# Designing a minibinder for a bacterial Rrf2 family protein

The target is a bacterial Rrf2 family protein.

Target sequence: MLSQTVGYAIRALTYLARMKDRPVLVREISEATNTPYAFLAKIINTLGRKQFVVTQRGIRGGISLARKPESITLCELCAALDDPLLNKRCILGMPDCSDKNGCPIHRFWKNHRKEEIEFLSKTTLADIATILDRQKRAQERKHKKNQ

Starting binder sequence: SERIAMLRALLEEYKKNKGNLKKLAQLLRFVMFLTIQADAEEYKELEEIREEIIKEVVKAIKEEQ

Predicted starting complex, target first:
């Protein structure tokens, strides 16, 4: 399961991808994505240090992507934000669950985590933006039919 | 949300039909995907559903032993 931190980061970065190179204030991102401002500000600061975003100062300043959405994988975002999904933690919360214990629960979790990491490594910010746009258009069609 | 309601329905269908670990792994991936758009309340709900799925994994593995 992705952390809430990574979830908010994905929403913020997909919003920035839609704005292309136009700098956007953190307050605008917070409102557009329904993300708590203080939490988002901390996330943006971390992403800036990791070179996912750039901050421009001044009247026309704000936040923009430092990299093309097609080059940013979800796995990179998880790593940059220290998401627990990337560590070898036991599914039952036990530290350092390993193959040498012969635990069948560990084997299931190891295989499942491998599949999740493969998905995150192959999935870009651009792919997520496409999926979210398709969902938004489908929801709009349902709303028009109910009118 | 409709997608969380669908996830719960799929989990109840799993319990009713005695599915397999592959179906439980698919439900766990679905939980991961739904967290991308989850608000704080939805995120807590997804955490609860995930804990239920983990219990079913443990149960299914023990029944195979």
């Amino acid at each position: 399961m992705l952390s809430q931190t990574v979830g908010y980061a994905i929403r913020a970065l997909t919003y920035l991808a839609r704005m292309k190179d136009r700098p956007v204030l953190v307050r605008e991102i917070s409102e557009a994505t329904n993300t708590p401002y203080a939490f988002l500000a901390k996330i943006i600061n971390t992403l800036g240090r990791k070179q996912f975003v750039v901050t421009q100062r001044g009247i026309r300043g704000g936040i923009s992507l430092a990299r093309k959405p097609e080059s940013i994988t979800l796995c990179e975002l998880c790593a940059a934000l220290d998401d627990p999904l990337l560590n070898k933690r036991c599914i039952l919360g036990m530290p350092d669950c390993s193959d040498k214990n012969g635990c069948p629960i560990h084997r299931f979790w190891k295989n499942h985590r491998k599949e999740e990491i493969e998905f995150l490594s192959k999935t870009t910010l651009a792919d997520i933006a496409t999926i979210l746009d398709r969902q938004k258009r489908a929801q709009e069609r349902k709303h028009k039919k109910n009118q | 949300s409709e997608r969380i309601a669908m996830l719960r329905a799929l989990l109840e269908e799993y319990k009713k039909n005695k599915g397999n670990l592959k179906k439980l792994a698919q439900l766990l991936r679905f939980v991961m995907f739904l967290t991308i758009q989850a608000d704080a309340e939805e995120y807590k709900e997804l955490e609860e559903i995930r804990e239920e799925i983990i219990k079913e994994v443990v149960k299914a593995i023990k029944e195979e032993q």

All structures and binding outcomes here are computed predictions, not measurements.

## The target's N-terminus and the surface around Phe108

In comparison to the starting design, our baseline, the binder carrying Leu46Ile shows essentially no change in predicted affinity. Leu46, in the binder's third helix, only grazes target Met1, while isoleucine packs against it. However, binder Met32 loses target Met1 and Leu120, so gain and loss may cancel. The baseline stays.

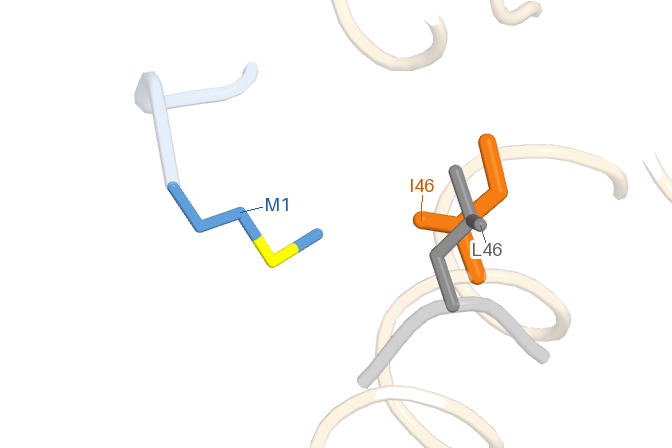
Leu46Ile beside target Met1, with the old side chain in gray, the new one in orange and target residues in blue. Only one of the repeated predictions is pictured each time, with dashes for its possible hydrogen bonds; the description keeps to bonds found in a majority of the models.

With Glu2Gln, Ala25Tyr, Thr35Arg and Ile54Met, the next candidate is predicted to bind far more loosely, and no reliable pose emerges. In the baseline, binder Ala25, Thr35 and Ile54 rest on target Phe108, Met1 and Ile91, respectively. Tyrosine and arginine may crowd sites that held small residues, but the loss belongs to the whole set, which is dropped.

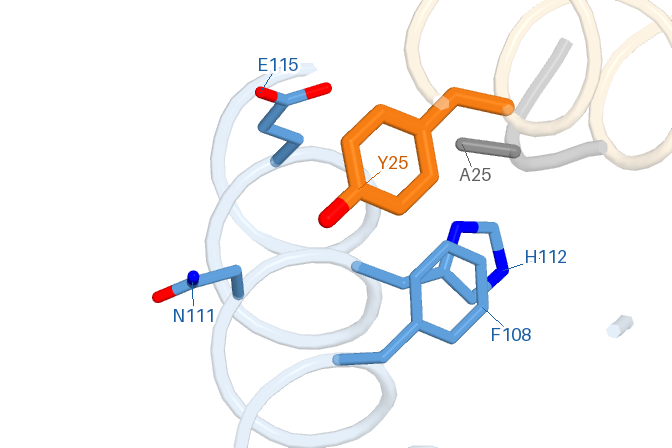
Ala25Tyr with target Phe108, Asn111, His112 and Glu115.

The model suggests that Leu28Asn leaves affinity lower than before. Leu28, in the binder's second helix, packs against target Phe108 and His112. Asparagine trades Phe108 for Trp109 and hydrogen-bonds to His112. That bond probably does not repay the cost of burying a polar amide among aromatic rings, and leucine is retained.

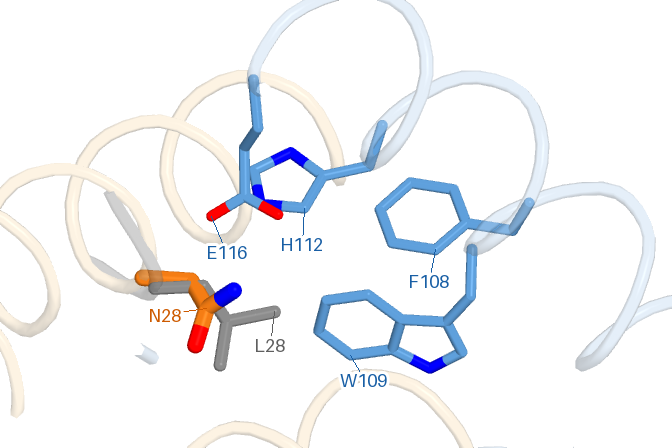
Leu28Asn with target Phe108, Trp109, His112 and Glu116.

Against the baseline, the candidate carrying Leu21Phe, Val31Leu, Phe33Trp and Ile36Met shows about the same predicted affinity. Binder Phe21 extends from target Phe108 to Pro104 and Ile105, and the other new residues keep their predecessors' partners. The pose shifts, however, and binder Met32 and Tyr43 lose target Met1. These hydrophobic exchanges appear to redistribute packing without improving it, and none is kept.

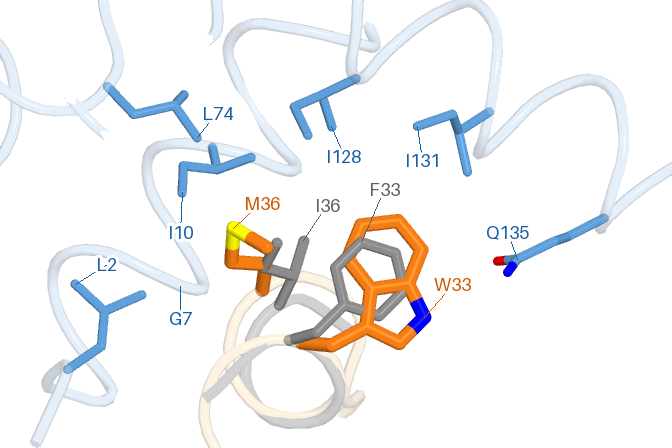
Ile36Met and Phe33Trp with target Leu2, Ile10, Ile128 and Ile131.

Given Leu21Tyr, Thr35Tyr, Leu46Tyr and Ile54Ala, the binder is expected to bind much more loosely, and it cannot be placed with confidence. Binder positions 35 and 46 both lie by target Met1, where the added rings may not fit, while alanine removes much of the side chain that met target Ile91. Either could contribute. The baseline stands.

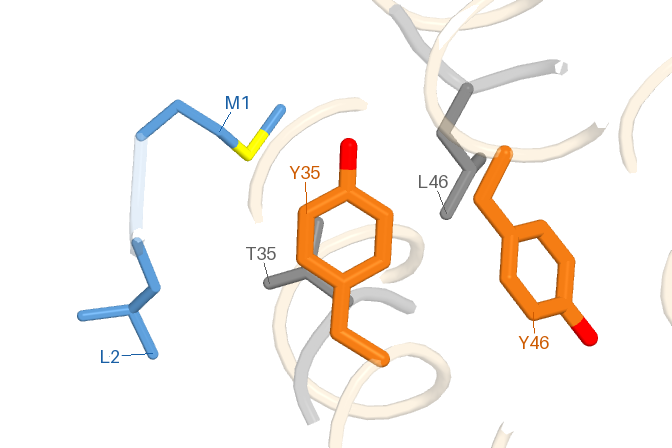
Thr35Tyr and Leu46Tyr near target Met1 and Leu2.

The model suggests that Arg3Gln, Ala25Lys, Phe30Trp and Gln37Glu leave affinity about where it was. Binder Lys25 keeps target Phe108 and adds a salt bridge to Glu115, but binder Glu37 lacks glutamine's hydrogen bond to target Gln135. Binder position 3 only brushes the target, and position 30 has no stable contact before or after. Opposing effects may be hidden in this set, which is not adopted.

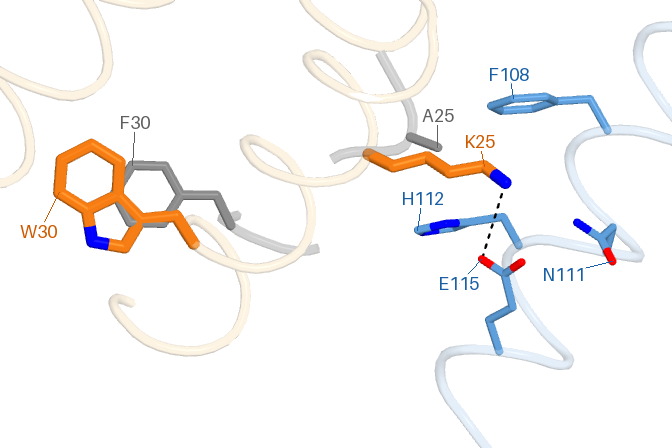
Ala25Lys and Phe30Trp, with target Phe108, Asn111, His112 and Glu115.

Relative to the baseline, the binder carrying Ala25Phe, Leu28Ile, Ala40Trp and Tyr43Phe shows a predicted loss of affinity. The pose moves, and binder Ile28 meets target Met1 instead of Phe108 and His112. Binder Tyr43 had hydrogen-bonded to the backbone of target Leu2. Phenylalanine, lacking the hydroxyl, settles on target Gly7, Tyr8 and Arg11, while binder Trp40 reaches target Tyr8 and Asn34. The new packing seems a poor exchange for the old, and the candidate is set aside.

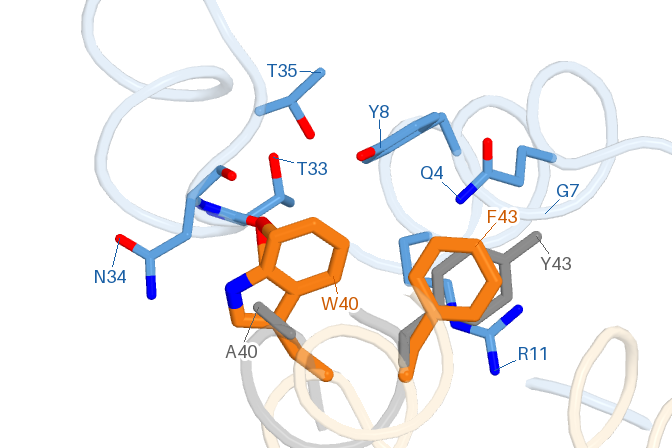
Tyr43Phe and Ala40Trp with target Gln4, Tyr8, Arg11 and Asn34, the old binder overlaid on the new pose.

With Arg50Met, the binder is predicted to hold the target much as the baseline does. Both side chains pack on target Met1 from the binder's third helix, suggesting that this contact depends on a long carbon chain more than on charge. Arginine stays.

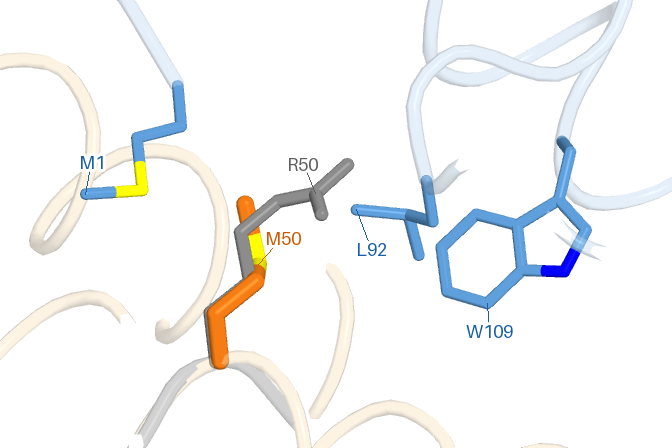
Arg50Met with target Met1, Leu92 and Trp109.

## The binder's second helix and the loop after it

The model suggests that Ala25Lys alone leaves affinity higher than before. Alanine simply touches target Phe108, whereas lysine keeps that contact and forms a salt bridge with target Glu115. Its carbon chain suits the ring and its charged tip suits the acid, a likely reason for the gain. Binder Arg29 and Phe33 also pick up target Phe119, though Phe33 loses Ile131. This candidate becomes the baseline, and its result implies that the earlier companions of Lys25 collectively masked its benefit.

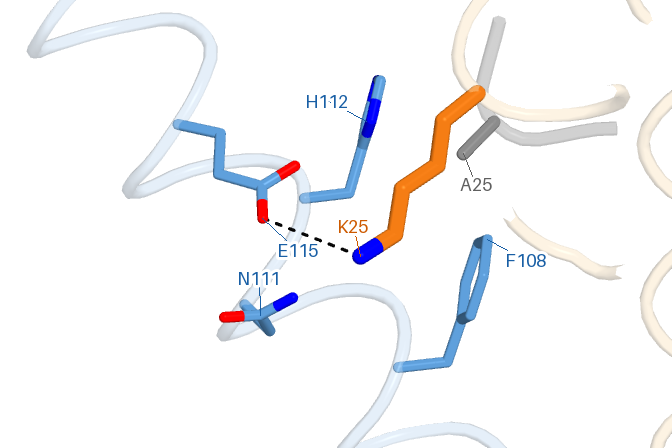
Ala25Lys with target Phe108, Asn111, His112 and Glu115.

Compared with this new baseline, the binder carrying Lys25Tyr, Phe33Met, Thr35Tyr and Ile61Tyr shows a large predicted loss of affinity, with no dependable pose. Tyrosine cannot reproduce the salt bridge to target Glu115. The set also adds bulk beside target Met1 and where binder Ile61 meets target Pro104, Ile105 and Phe108, so crowding is plausible too. Nothing is kept.

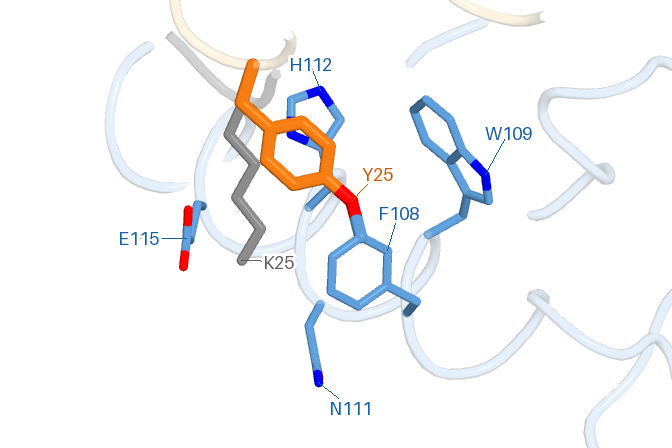
Lys25Tyr with target Phe108, Trp109, His112 and Glu115.

With Glu2Met, Leu28Arg, Gln37Gly and Leu46Ile, the candidate is expected to bind far more loosely, and its placement is uncertain. Methionine gives up binder Glu2's salt bridge to target Lys142, arginine brings charge to the site against target Trp109 and His112, and glycine removes the side chain touching target Leu132. Leu46Ile was neutral alone, so suspicion falls on the others. The baseline stays.

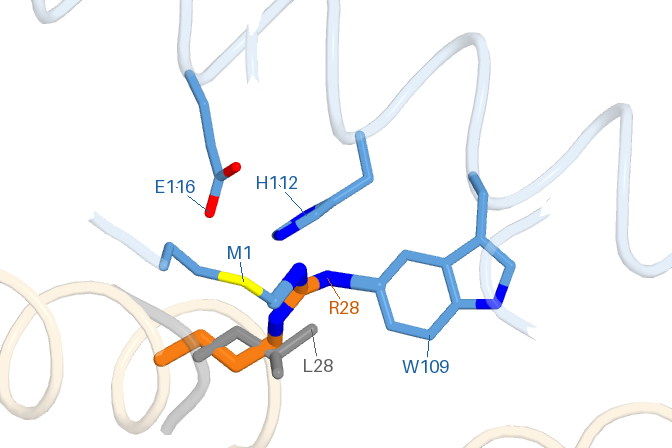
Leu28Arg with target Met1, Trp109, His112 and Glu116.

The model suggests that Asp39Asn leaves affinity essentially where it was. This binder loop residue goes from skimming target Gln4 to making no lasting contact, so its charge probably contributes little. Aspartate is retained.

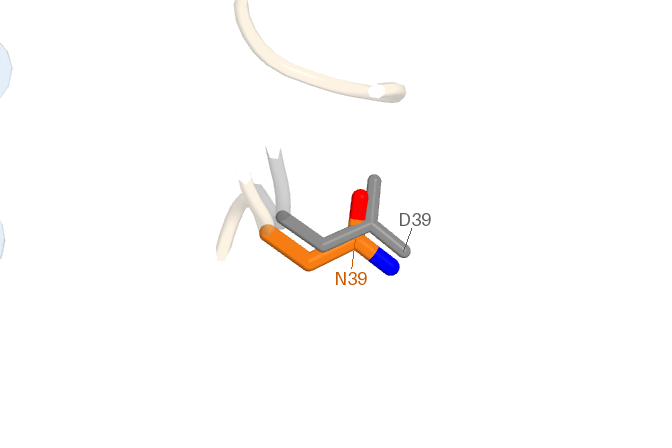
Asp39Asn, with no target residue near enough to draw.

## The surface around target Pro95, Ile105 and Phe108

In comparison to the baseline, the binder carrying Leu21Met shows no appreciable change in predicted affinity. Methionine packs on target Phe108 as leucine does, so either nonpolar chain seems adequate here. Leucine remains.

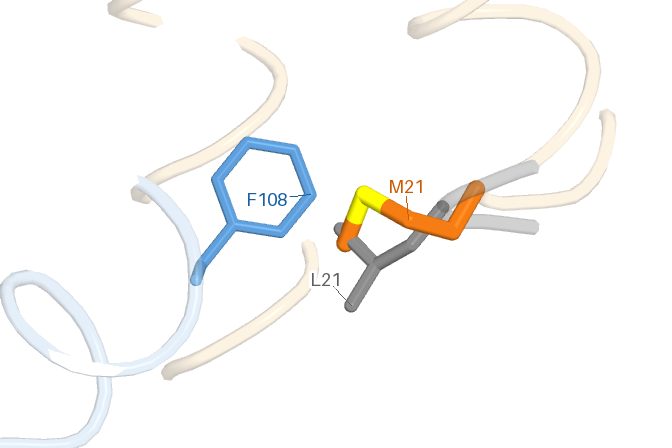
Leu21Met against target Phe108.

With Arg3Gln, Gln37Glu, Ala40Gly and Ile54Thr, the binder is predicted to bind more tightly. Binder Thr54 keeps target Trp109 and exchanges Ile91 for Pro95, while the other substituted positions keep their contacts. Elsewhere, binder Lys62 gains a salt bridge to target Asp96, and binder Phe33 regains target Ile131. The smaller threonine may let the third helix settle against the target loop, although no substitution is isolated. All four enter the baseline.

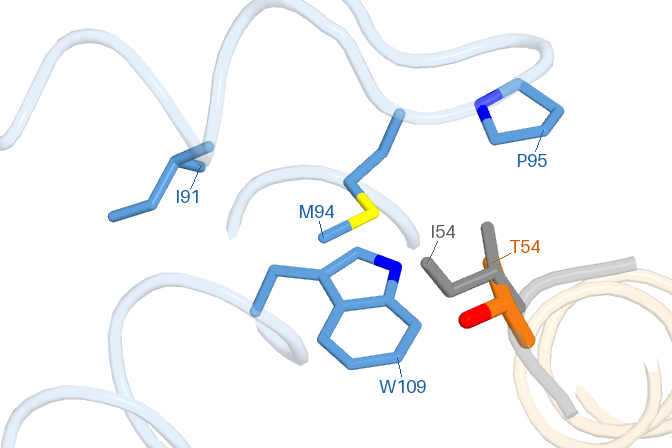
Ile54Thr with target Ile91, Met94, Pro95 and Trp109.

The model suggests that Lys25Phe, Leu28Gln, Thr35Asn and Ile61Thr leave affinity far lower than before. Binder Phe25 spreads over target Phe108, Trp109 and His112 but forfeits the Glu115 salt bridge. Binder Gln28 makes no steady contact, and binder Thr61 loses target Pro104. Binder Asn35 gains a hydrogen bond to the backbone of target Leu2, which apparently cannot offset these losses. The set is discarded.

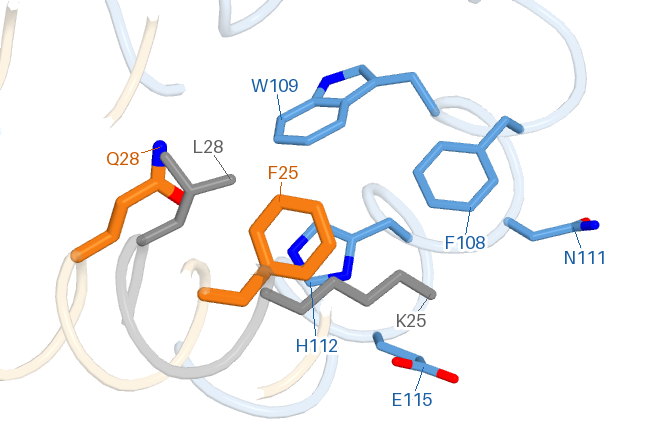
Lys25Phe and Leu28Gln with target Phe108, Trp109, His112 and Glu115.

## Charged edges and the target's N-terminal segment

Against the baseline, the candidate carrying Leu21Lys, Arg29Lys, Glu47Val and Lys62Leu shows a predicted loss of affinity. Binder positions 21 and 47 keep their partners. Binder Arg29 had paired with target Glu116 and packed on Phe119, whereas lysine pairs only with Glu115. Binder Leu62 loses the salt bridge to target Asp96, and binder Thr54 leaves target Pro95. Weaker anchoring at these sites may explain the result, and the baseline stays.

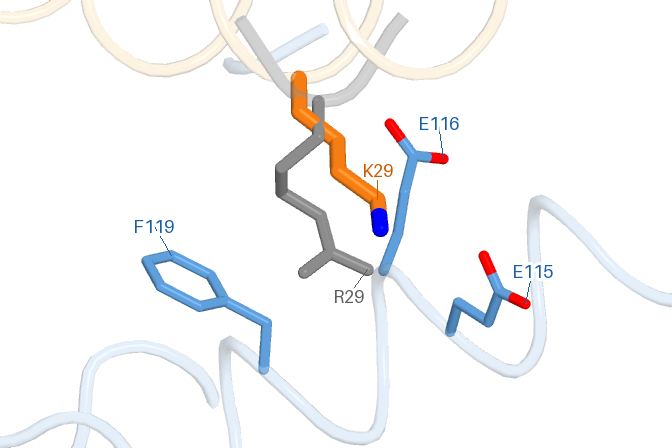
Arg29Lys with target Glu115, Glu116 and Phe119.

With Leu21Ala, Ala38Arg, Asp39Trp and Val58Phe, the binder is expected to bind much more loosely, and no convincing pose is found. The backbone of binder Ala38 had hydrogen-bonded to target Arg11, so an arginine here risks repulsion. Alanine offers target Phe108 less surface, and phenylalanine may overfill the space by target Pro95, Asp96 and Ile105. These possibilities cannot be separated, and the set is dropped.

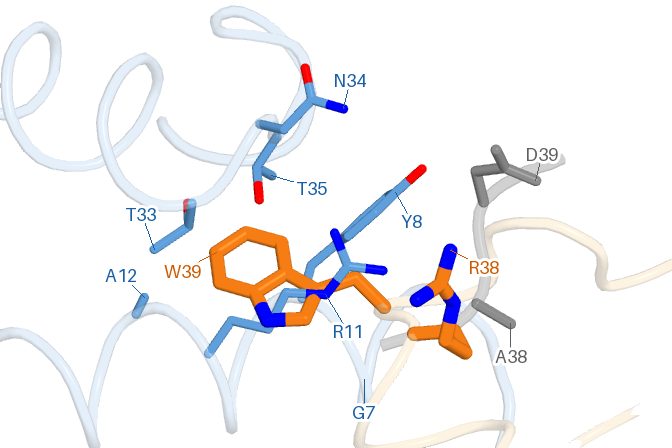
Asp39Trp and Ala38Arg overlaid on the baseline pose, with target Tyr8, Arg11 and Asn34.

The model suggests that Met6Glu, Lys18Pro, Val31Ile and Thr35Ser leave affinity higher than before. Binder Met6 had no stable partner, but glutamate forms a salt bridge with target Lys142. Binder Ile31 and Ser35 still pack on target Met1, and serine adds a hydrogen bond to the backbone of target Leu2. Asn35 made that bond in a much weaker-predicted candidate, so it is no guarantee. Binder Pro18, like the lysine before it, has no steady target contact, but may stiffen its loop. The credit is shared, and all four are kept.

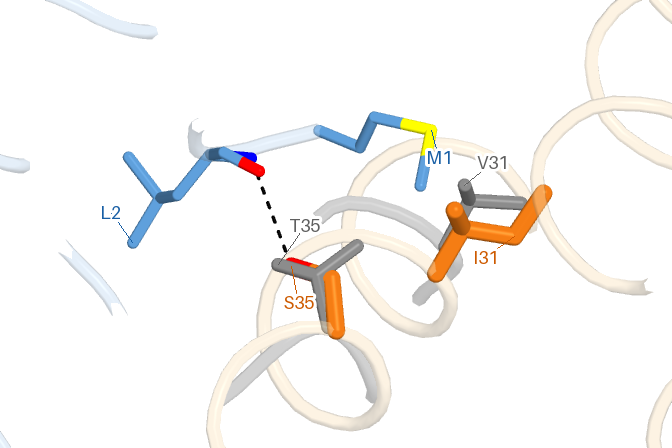
Thr35Ser and Val31Ile beside target Met1 and Leu2.

## What the target asks of a binder

This candidate is the best overall, with a confidently modelled interface and far higher predicted affinity than the start. It carries Arg3Gln, Met6Glu, Lys18Pro, Ala25Lys, Val31Ile, Thr35Ser, Gln37Glu, Ala40Gly and Ile54Thr.

Final binder sequence: SEQIAELRALLEEYKKNPGNLKKLKQLLRFIMFLSIEADGEEYKELEEIREEITKEVVKAIKEEQ

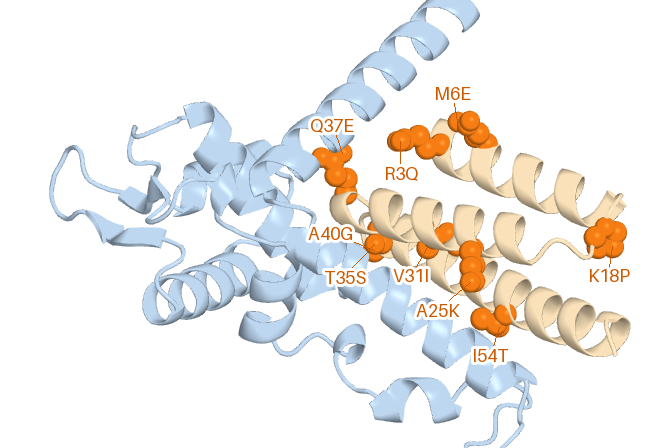
The final complex, with the target in pale blue, the binder in pale orange and side chains that differ from the start as orange spheres.

The predictions favor a hydrophobic center. Binder Leu21, Leu28, Val57, Val58 and Ile61 cover the target surface around Ile105, Phe108 and Trp109, while binder Met32, Phe33 and Ile36 meet target Leu2, Ile10, Phe119 and Ile128. Near target Met1, they favor a small polar residue at binder position 35 and tyrosine at 43, both hydrogen-bonding to the backbone of target Leu2.

Around that center, they favor complementary charges. Binder Lys25, Arg29 and Lys62 pair with target Glu115, Glu116 and Asp96, and binder Glu6 and Glu37 pair with target Lys142 and Lys136. Lys25 has the firmest support, being the only substitution predicted to help on its own.

The predictions argue against polar residues at binder position 28. They also disfavor aromatic rings at 25 and large side chains at 35, although that evidence comes only from combined substitutions.